# Shaping a nanobody around a target tyrosine

A tyrosine on a loop, followed by a glycine and a phenylalanine, marked the site on this target, a bacterial thioredoxin domain-containing protein. Beside it lay a strand bearing two more tyrosines. Structures and changes in binding were all computed, and none was measured in the laboratory.

Target sequence: MNPVHTESNSMHLRNKFSLMLFYRDDNRESQAMRIVINEAVQQFELQKIISIEEVEFDRENELCLRYKIYGFPTLLVFVNQELVEKYYGQIQKNDIEKILHELIHN

Starting nanobody: QVQLVESGGGLVQAGGSLRLSCAASGSISSIFGMGWYRQAPGKERELVAAINWYDGSTYYADSVKGRFTISRDNAKNTVYLQMNSLKPEDTAVYYCAAALLGSSSEYWGQGTQVTVSS

In silico complex, binder last:
Amino acid sequence: MNPVHTESNSMHLRNKFSLMLFYRDDNRESQAMRIVINEAVQQFELQKIISIEEVEFDRENELCLRYKIYGFPTLLVFVNQELVEKYYGQIQKNDIEKILHELIHN
Amino acid sequence: QVQLVESGGGLVQAGGSLRLSCAASGSISSIFGMGWYRQAPGKERELVAAINWYDGSTYYADSVKGRFTISRDNAKNTVYLQMNSLKPEDTAVYYCAAALLGSSSEYWGQGTQVTVSS
């Protein structure tokens, strides 16, 4: 048992909530969503319980097939490593805030 | 609300070809992408091919790559699946699906049977 990592490892090992954003660097809608998602997680002080993974869309055929991705941006929401929601295209700040609120209060 | 109507299924001998069509109607201005799925008896429904509605980029399952081609006609709100070099293992009900901008789920057609005899 490694006590130096006990609290941090417990939070990461549980990985209760995760967001995966499929994006492209040269796409304005993708950049806007990256910004809004990170700002909302910071605003609600959720950095320790919500993981954010950003996946560049272009070359990930296998991931696109696995998660049925039709383009970018696309946001995936996981609870306990299980996909629970998928949002196609840019969604607005207030929709992202509602998603986070429902995620942590369910 | 989006409605999807598939057509073009049928019985064909191995090595043959079929072309499936899927016409979308209703609130179609918000389509983000469309795809084809199939479900063989006793198996789970699987994604076969998908196309992004705006830039036309496409994705294929490994089992059909090189044999099947997805395409779109935005003026007709229709997606197509050209199926060449058909094999008996391609036998399934083929479903059209549409993903809408901002949605969390897909709309589905009723399915069309494709049967490939040996």
């Amino acid at each position: 048992m490694n006590p130096v990592h006990t609290e941090s490892n417990s939070m990461h090992l549980r990985n209760k909530f995760s967001l995966m954003l499929f994006y492209r660097d040269d796409n304005r809608e993708s950049q806007a969503m990256r910004i809004v998602i990170n700002e909302a997680v910071q605003q609600f002080e959720l950095q320790k319980i919500i993981s954010i993974e950003e996946v560049e869309f272009d070359r990930e055929n296998e991931l696109c097939l696995r998660y049925k991705i039709y383009g970018f941006p696309t946001l995936l929401v996981f609870v306990n490593q299980e996909l629970v929601e998928k949002y196609y295209g840019q969604i607005q700040k207030n929709d992202i805030e509602k998603i986070l609120h429902e995620l942590i209060h369910n | 609300q989006v409605q999807l109507v598939e057509s073009g299924g049928g019985l064909v001998q191995a090595g043959g070809s079929l072309r499936l069509s899927c016409a979308a109607s209703g609130s179609i201005s918000s389509i983000f992408g469309m795809g084809w799925y199939r479900q063989a008896p006793g198996k789970e429904r699987e994604l076969v091919a998908a196309i992004n509605w705006y830039d036309g980029s496409t994705y294929y399952a490994d089992s059909v790559k090189g044999r099947f081609t997805i395409s779109r006609d935005n003026a007709k709100n229709t997606v197509y699946l050209q199926m060449n070099s058909l094999k008996p293992e391609d036998t399934a009900v083929y479903y059209c699906a549409a993903a809408l901008l901002g949605s969390s789920s897909e709309y589905w057609g009723q399915g069309t049977q494709v049967t490939v005899s040996s």

Residues are numbered sequentially, not by an antibody scheme. Initially, the binder's CDR1, CDR2 and framework surrounded target Tyr70, while CDR3 residues Gly102 and Ser103 formed backbone hydrogen bonds with target Tyr88. Each mutation was made in the binder and judged against the current lead, the best design up to that point.

## Ser104Asp

In the model, Ser104Asp rendered the binder less sticky toward the target. The CDR3 serine had rested against target Tyr87, whereas the mutant could not be placed reliably. A larger, charged group may have been hard to accommodate beside the paired backbones.

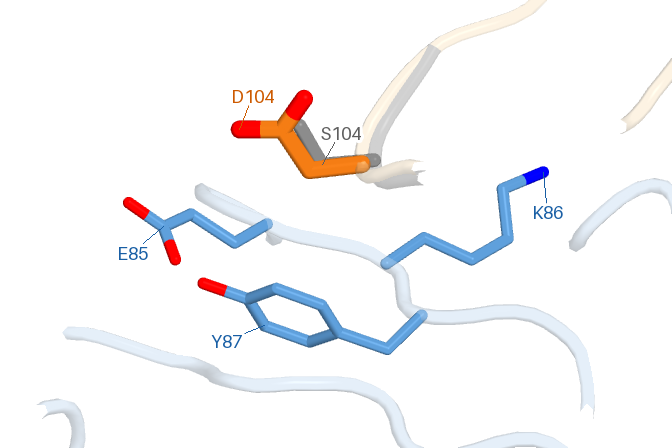
Ser104Asp near target Glu85, Lys86 and Tyr87, with the old side chain gray, the new one orange and target residues blue. These views use one predicted model apiece and draw its polar contacts as dashes; the text goes by what most predictions agree on, which may be fewer bonds.

## Tyr59Trp

Tyr59Trp made for a better predicted binder. In CDR2, tryptophan kept the tyrosine's contacts with target Phe57 and Cys64 and added Arg59 and Tyr70. Its broader ring probably covered more of this patch. The mutant became the current lead.

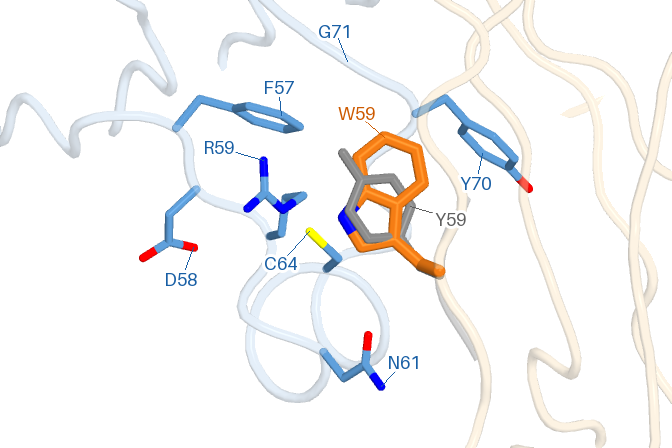
Tyr59Trp with target Phe57, Arg59, Cys64 and Tyr70.

## Ala50Trp

In the Ala50Trp mutant, predicted binding was weaker than in the current lead. Both residues at this CDR2 position lay against target Tyr70. Hydrogen bonds to target Phe72 and Glu85 appeared elsewhere, but binder Phe32 and Ala99 lost their packing on Tyr70, and binder Tyr37 left target Lys68. The large ring may have displaced its neighbors, and it was not kept.

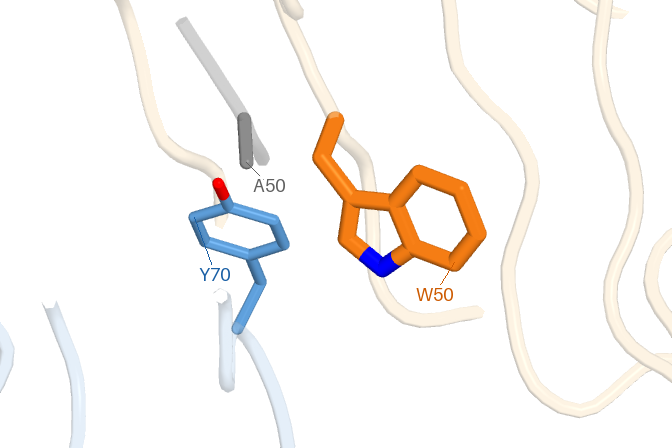
Ala50Trp beside target Tyr70.

## Asp55Tyr

Asp55Tyr lowered the binder's modelled affinity. The CDR2 aspartate had only grazed target Arg24 and Phe72, while tyrosine formed a hydrogen bond with target Glu29. That gain did not explain the decline, and aspartate stayed.

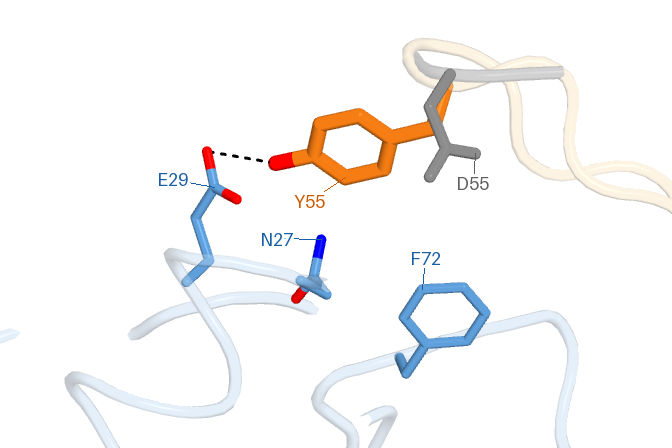
Asp55Tyr near target Asn27, Glu29 and Phe72, with the old binder laid onto the new pose.

## Phe32Leu

Phe32Leu produced a far worse predicted binder, with no dependable pose. The CDR1 phenylalanine had bridged target Tyr70, Gly71 and Phe72 on one side and Tyr88 and Gly89 on the other. Glycines leave backbone open to a flat ring, and the smaller, branched leucine presumably could not cover that surface.

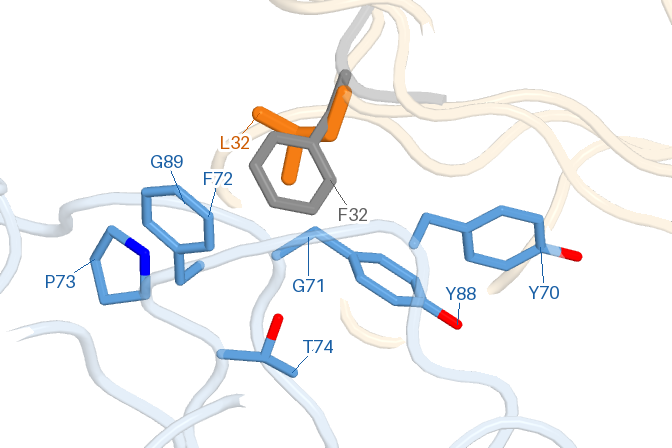
Phe32Leu among target Tyr70, Gly71, Phe72, Tyr88 and Gly89, with the mutant laid onto the earlier pose.

## Glu106Ile

With Glu106Ile, computed binding was far weaker than in the current lead. The CDR3 glutamate had touched target Tyr70, formed a salt bridge with Lys86 and hydrogen-bonded to Tyr88. Isoleucine could supply neither polar interaction, which probably explained why the mutant found no convincing placement.

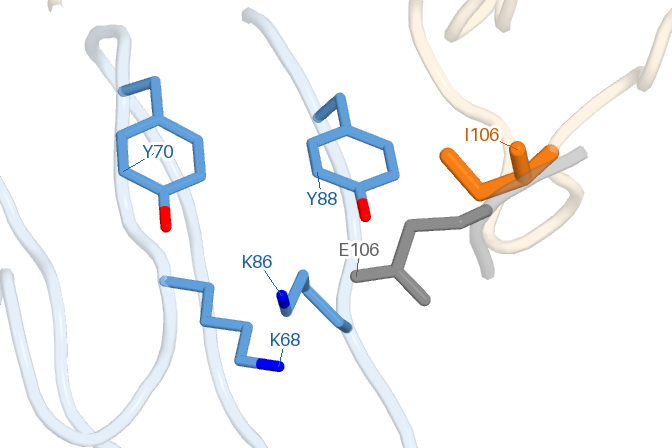
Glu106Ile with target Tyr70, Lys86 and Tyr88.

## Ser104Arg

Ser104Arg left the binder less sticky in the prediction. In the current lead, serine only brushed target Glu85 and Lys86; arginine formed a salt bridge with Glu85. Since both charges had now fared worse here, the position seemed to prefer a small, neutral residue, and serine remained.

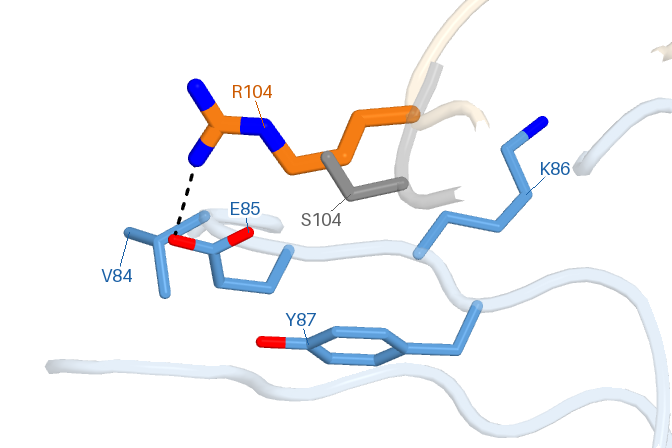
Ser104Arg beside target Glu85, Lys86 and Tyr87.

## Glu106Phe

Glu106Phe made for a much poorer modelled binder, and its pose was uncertain. Despite the neighboring target tyrosines, an aromatic ring was no substitute for glutamate's bonds to target Lys86 and Tyr88. The two hydrophobic replacements together suggested a need for the carboxylate.

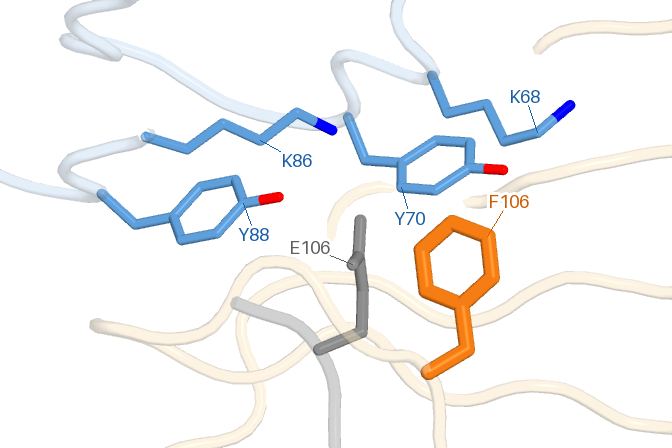
Glu106Phe with target Tyr70, Lys86 and Tyr88.

## Leu100Gln

In the Leu100Gln mutant, predicted binding was stronger than in the current lead. Both side chains merely skimmed target Tyr88. Further along CDR3, however, Ser104 gained packing and a hydrogen bond with target Glu85, and Glu106 settled against target Tyr88. The benefit was probably indirect, through the seating of the loop. The mutation was carried forward.

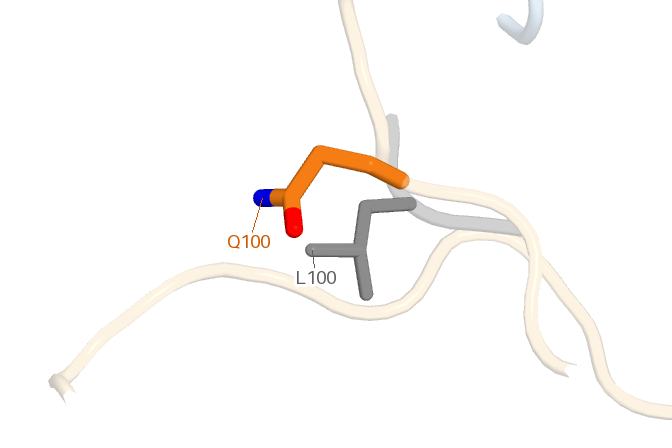
Leu100Gln, with no target residue close enough to be drawn.

## Asn52Phe

Asn52Phe reduced the binder's expected grip. The CDR2 asparagine had hydrogen-bonded to the backbone of target Tyr70; phenylalanine instead lay against target Arg59, Tyr70 and Gly71. Binder Leu47 and Tyr54 gained packing, while Ala99 lost its contact with Tyr70. The added packing apparently did not repay the lost hydrogen bond, so asparagine was retained.

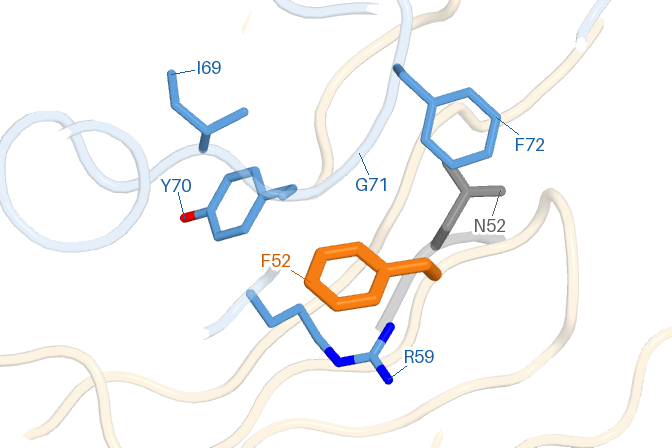
Asn52Phe with target Arg59, Tyr70 and Gly71.

## Gly33Arg

Gly33Arg gave a far worse predicted binder that could not be positioned with confidence. The CDR1 glycine had made only glancing contact with target Tyr70. Its value may have lain in leaving room, which a long, charged side chain would consume.

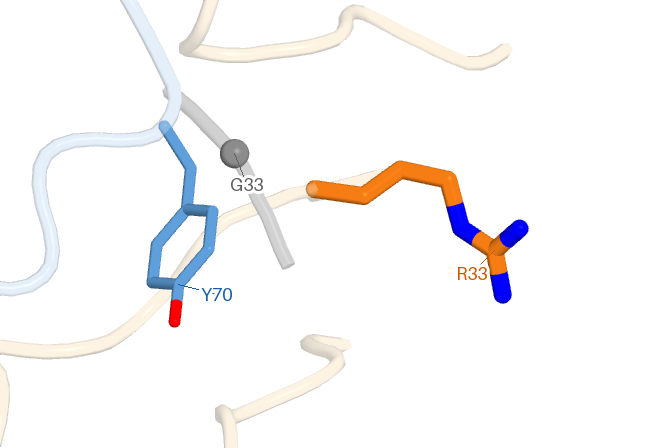
Gly33Arg beside target Tyr70.

## Leu101Ile

With Leu101Ile, modelled binding was weaker than in the current lead. Leucine had lightly touched target Tyr88 and Gly89, and isoleucine added a faint contact with Gln90, but binder Ser104 lost its packing on target Glu85 and Tyr87. Branching next to the backbone may have disturbed CDR3, and the mutation was dropped.

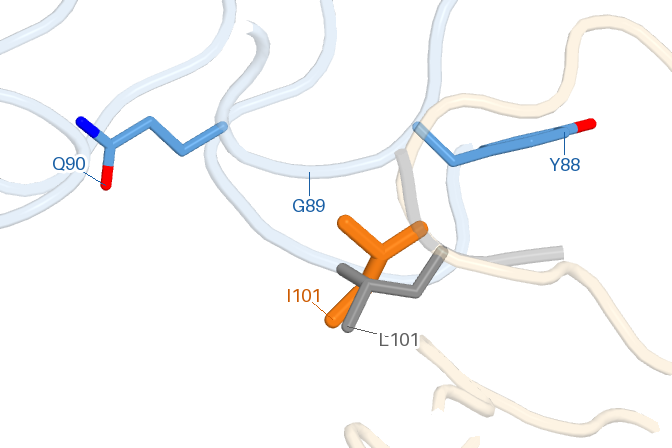
Leu101Ile near target Tyr88, Gly89 and Gln90.

## Ala50Trp in the Tyr59Trp/Leu100Gln background

This time, Ala50Trp rendered the binder stickier in the model. Tryptophan again replaced alanine against target Tyr70, and the pose shifted. Binder Leu47 moved from target Lys68 to Tyr70, and binder Tyr54 packed against target Phe72 and hydrogen-bonded to its backbone. Binder Phe32 gave up its packing on Tyr70, and Tyr37 its hydrogen bond to that residue.

Only Leu100Gln distinguished this mutant from the earlier attempt, suggesting that the altered CDR3 let the binder accommodate the ring. It became the current lead.

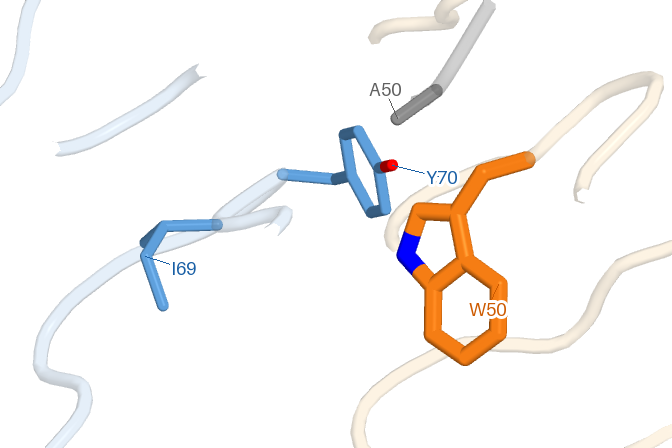
Ala50Trp beside target Ile69 and Tyr70.

## Leu101Glu

Leu101Glu left predicted binding essentially unchanged. Glutamate preserved the packing that leucine now made on target Gly89 and added a hydrogen bond to the backbone of target Gln90. The cost of drawing a charge away from water may have offset that bond. Leucine stayed.

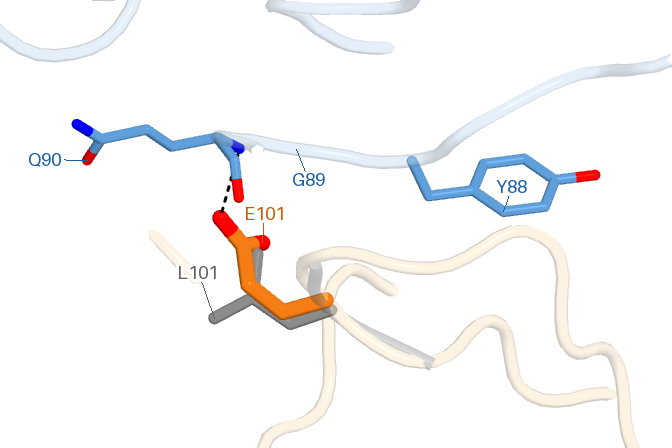
Leu101Glu with target Tyr88, Gly89 and Gln90.

## Ser105Gly

In the Ser105Gly mutant, computed binding fell far below that of the current lead. Serine had scarcely touched target Tyr88, and glycine scarcely touched Lys86 and Tyr88, so the contacts offered no explanation. Glycine may have loosened the CDR3 segment that paired with the target strand.

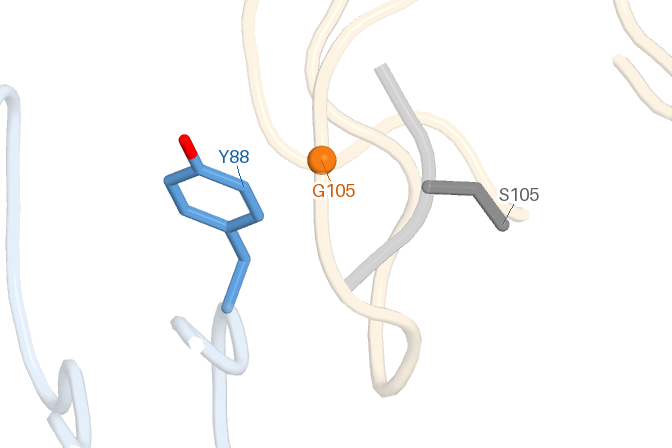
Ser105Gly near target Tyr88, with the old binder laid onto the new pose.

## Leu101Trp

Leu101Trp increased the binder's predicted hold on the target. Leucine had rested on target Gly89 alone, whereas tryptophan also reached Glu29 and Gln90. The ring probably covered more surface without branching beside the backbone as isoleucine did. The mutation was kept.

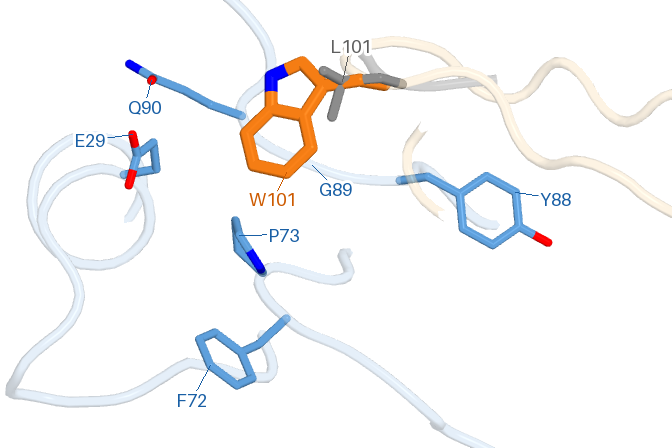
Leu101Trp with target Glu29, Gly89 and Gln90.

## What the predictions favored

The best design was Ala50Trp/Tyr59Trp/Leu100Gln/Leu101Trp, with a confidently modelled interface and far better predicted binding than the starting nanobody.

Final sequence: QVQLVESGGGLVQAGGSLRLSCAASGSISSIFGMGWYRQAPGKERELVAWINWYDGSTWYADSVKGRFTISRDNAKNTVYLQMNSLKPEDTAVYYCAAAQWGSSSEYWGQGTQVTVSS

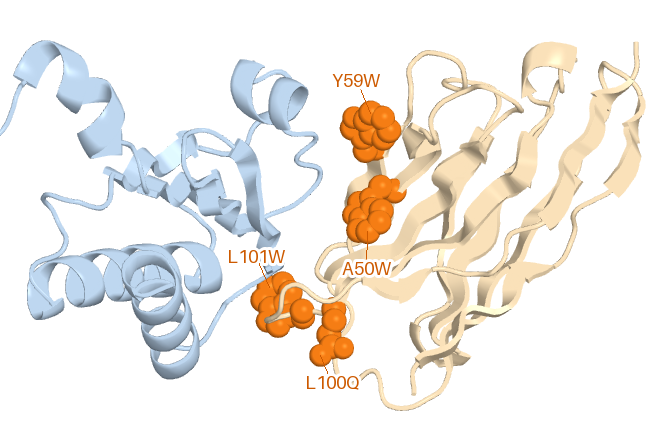
The final complex, with the target pale blue, the binder pale orange and the mutated side chains as orange spheres.

The predictions favored broad aromatic rings at selected binder positions: Phe32 across target Gly71, Phe72, Tyr88 and Gly89; Trp59 against target Arg59 and Tyr70; and Trp101 over target Glu29, Gly89 and Gln90. Trp50 on target Tyr70 helped only once the binder carried Gln100.

Polar contacts complemented these rings. Binder Asn52 and Tyr54 bonded to the backbone of the target loop, while Gly102 and Ser103 paired with target Tyr88. A small, neutral Ser104 suited target Glu85 and Tyr87. Binder Glu106 kept its hydrogen bond to Tyr88, although its salt bridge was absent from the final model.

In the binder, the predictions disfavored losing the ring at 32, adding bulk at 33, placing aromatics at 52 or 55, and introducing isoleucine at 101, charge at 104, glycine at 105 or hydrophobic residues at 106. New contacts tended to help only when the target's tyrosine-bearing loop and neighboring strand both remained well engaged.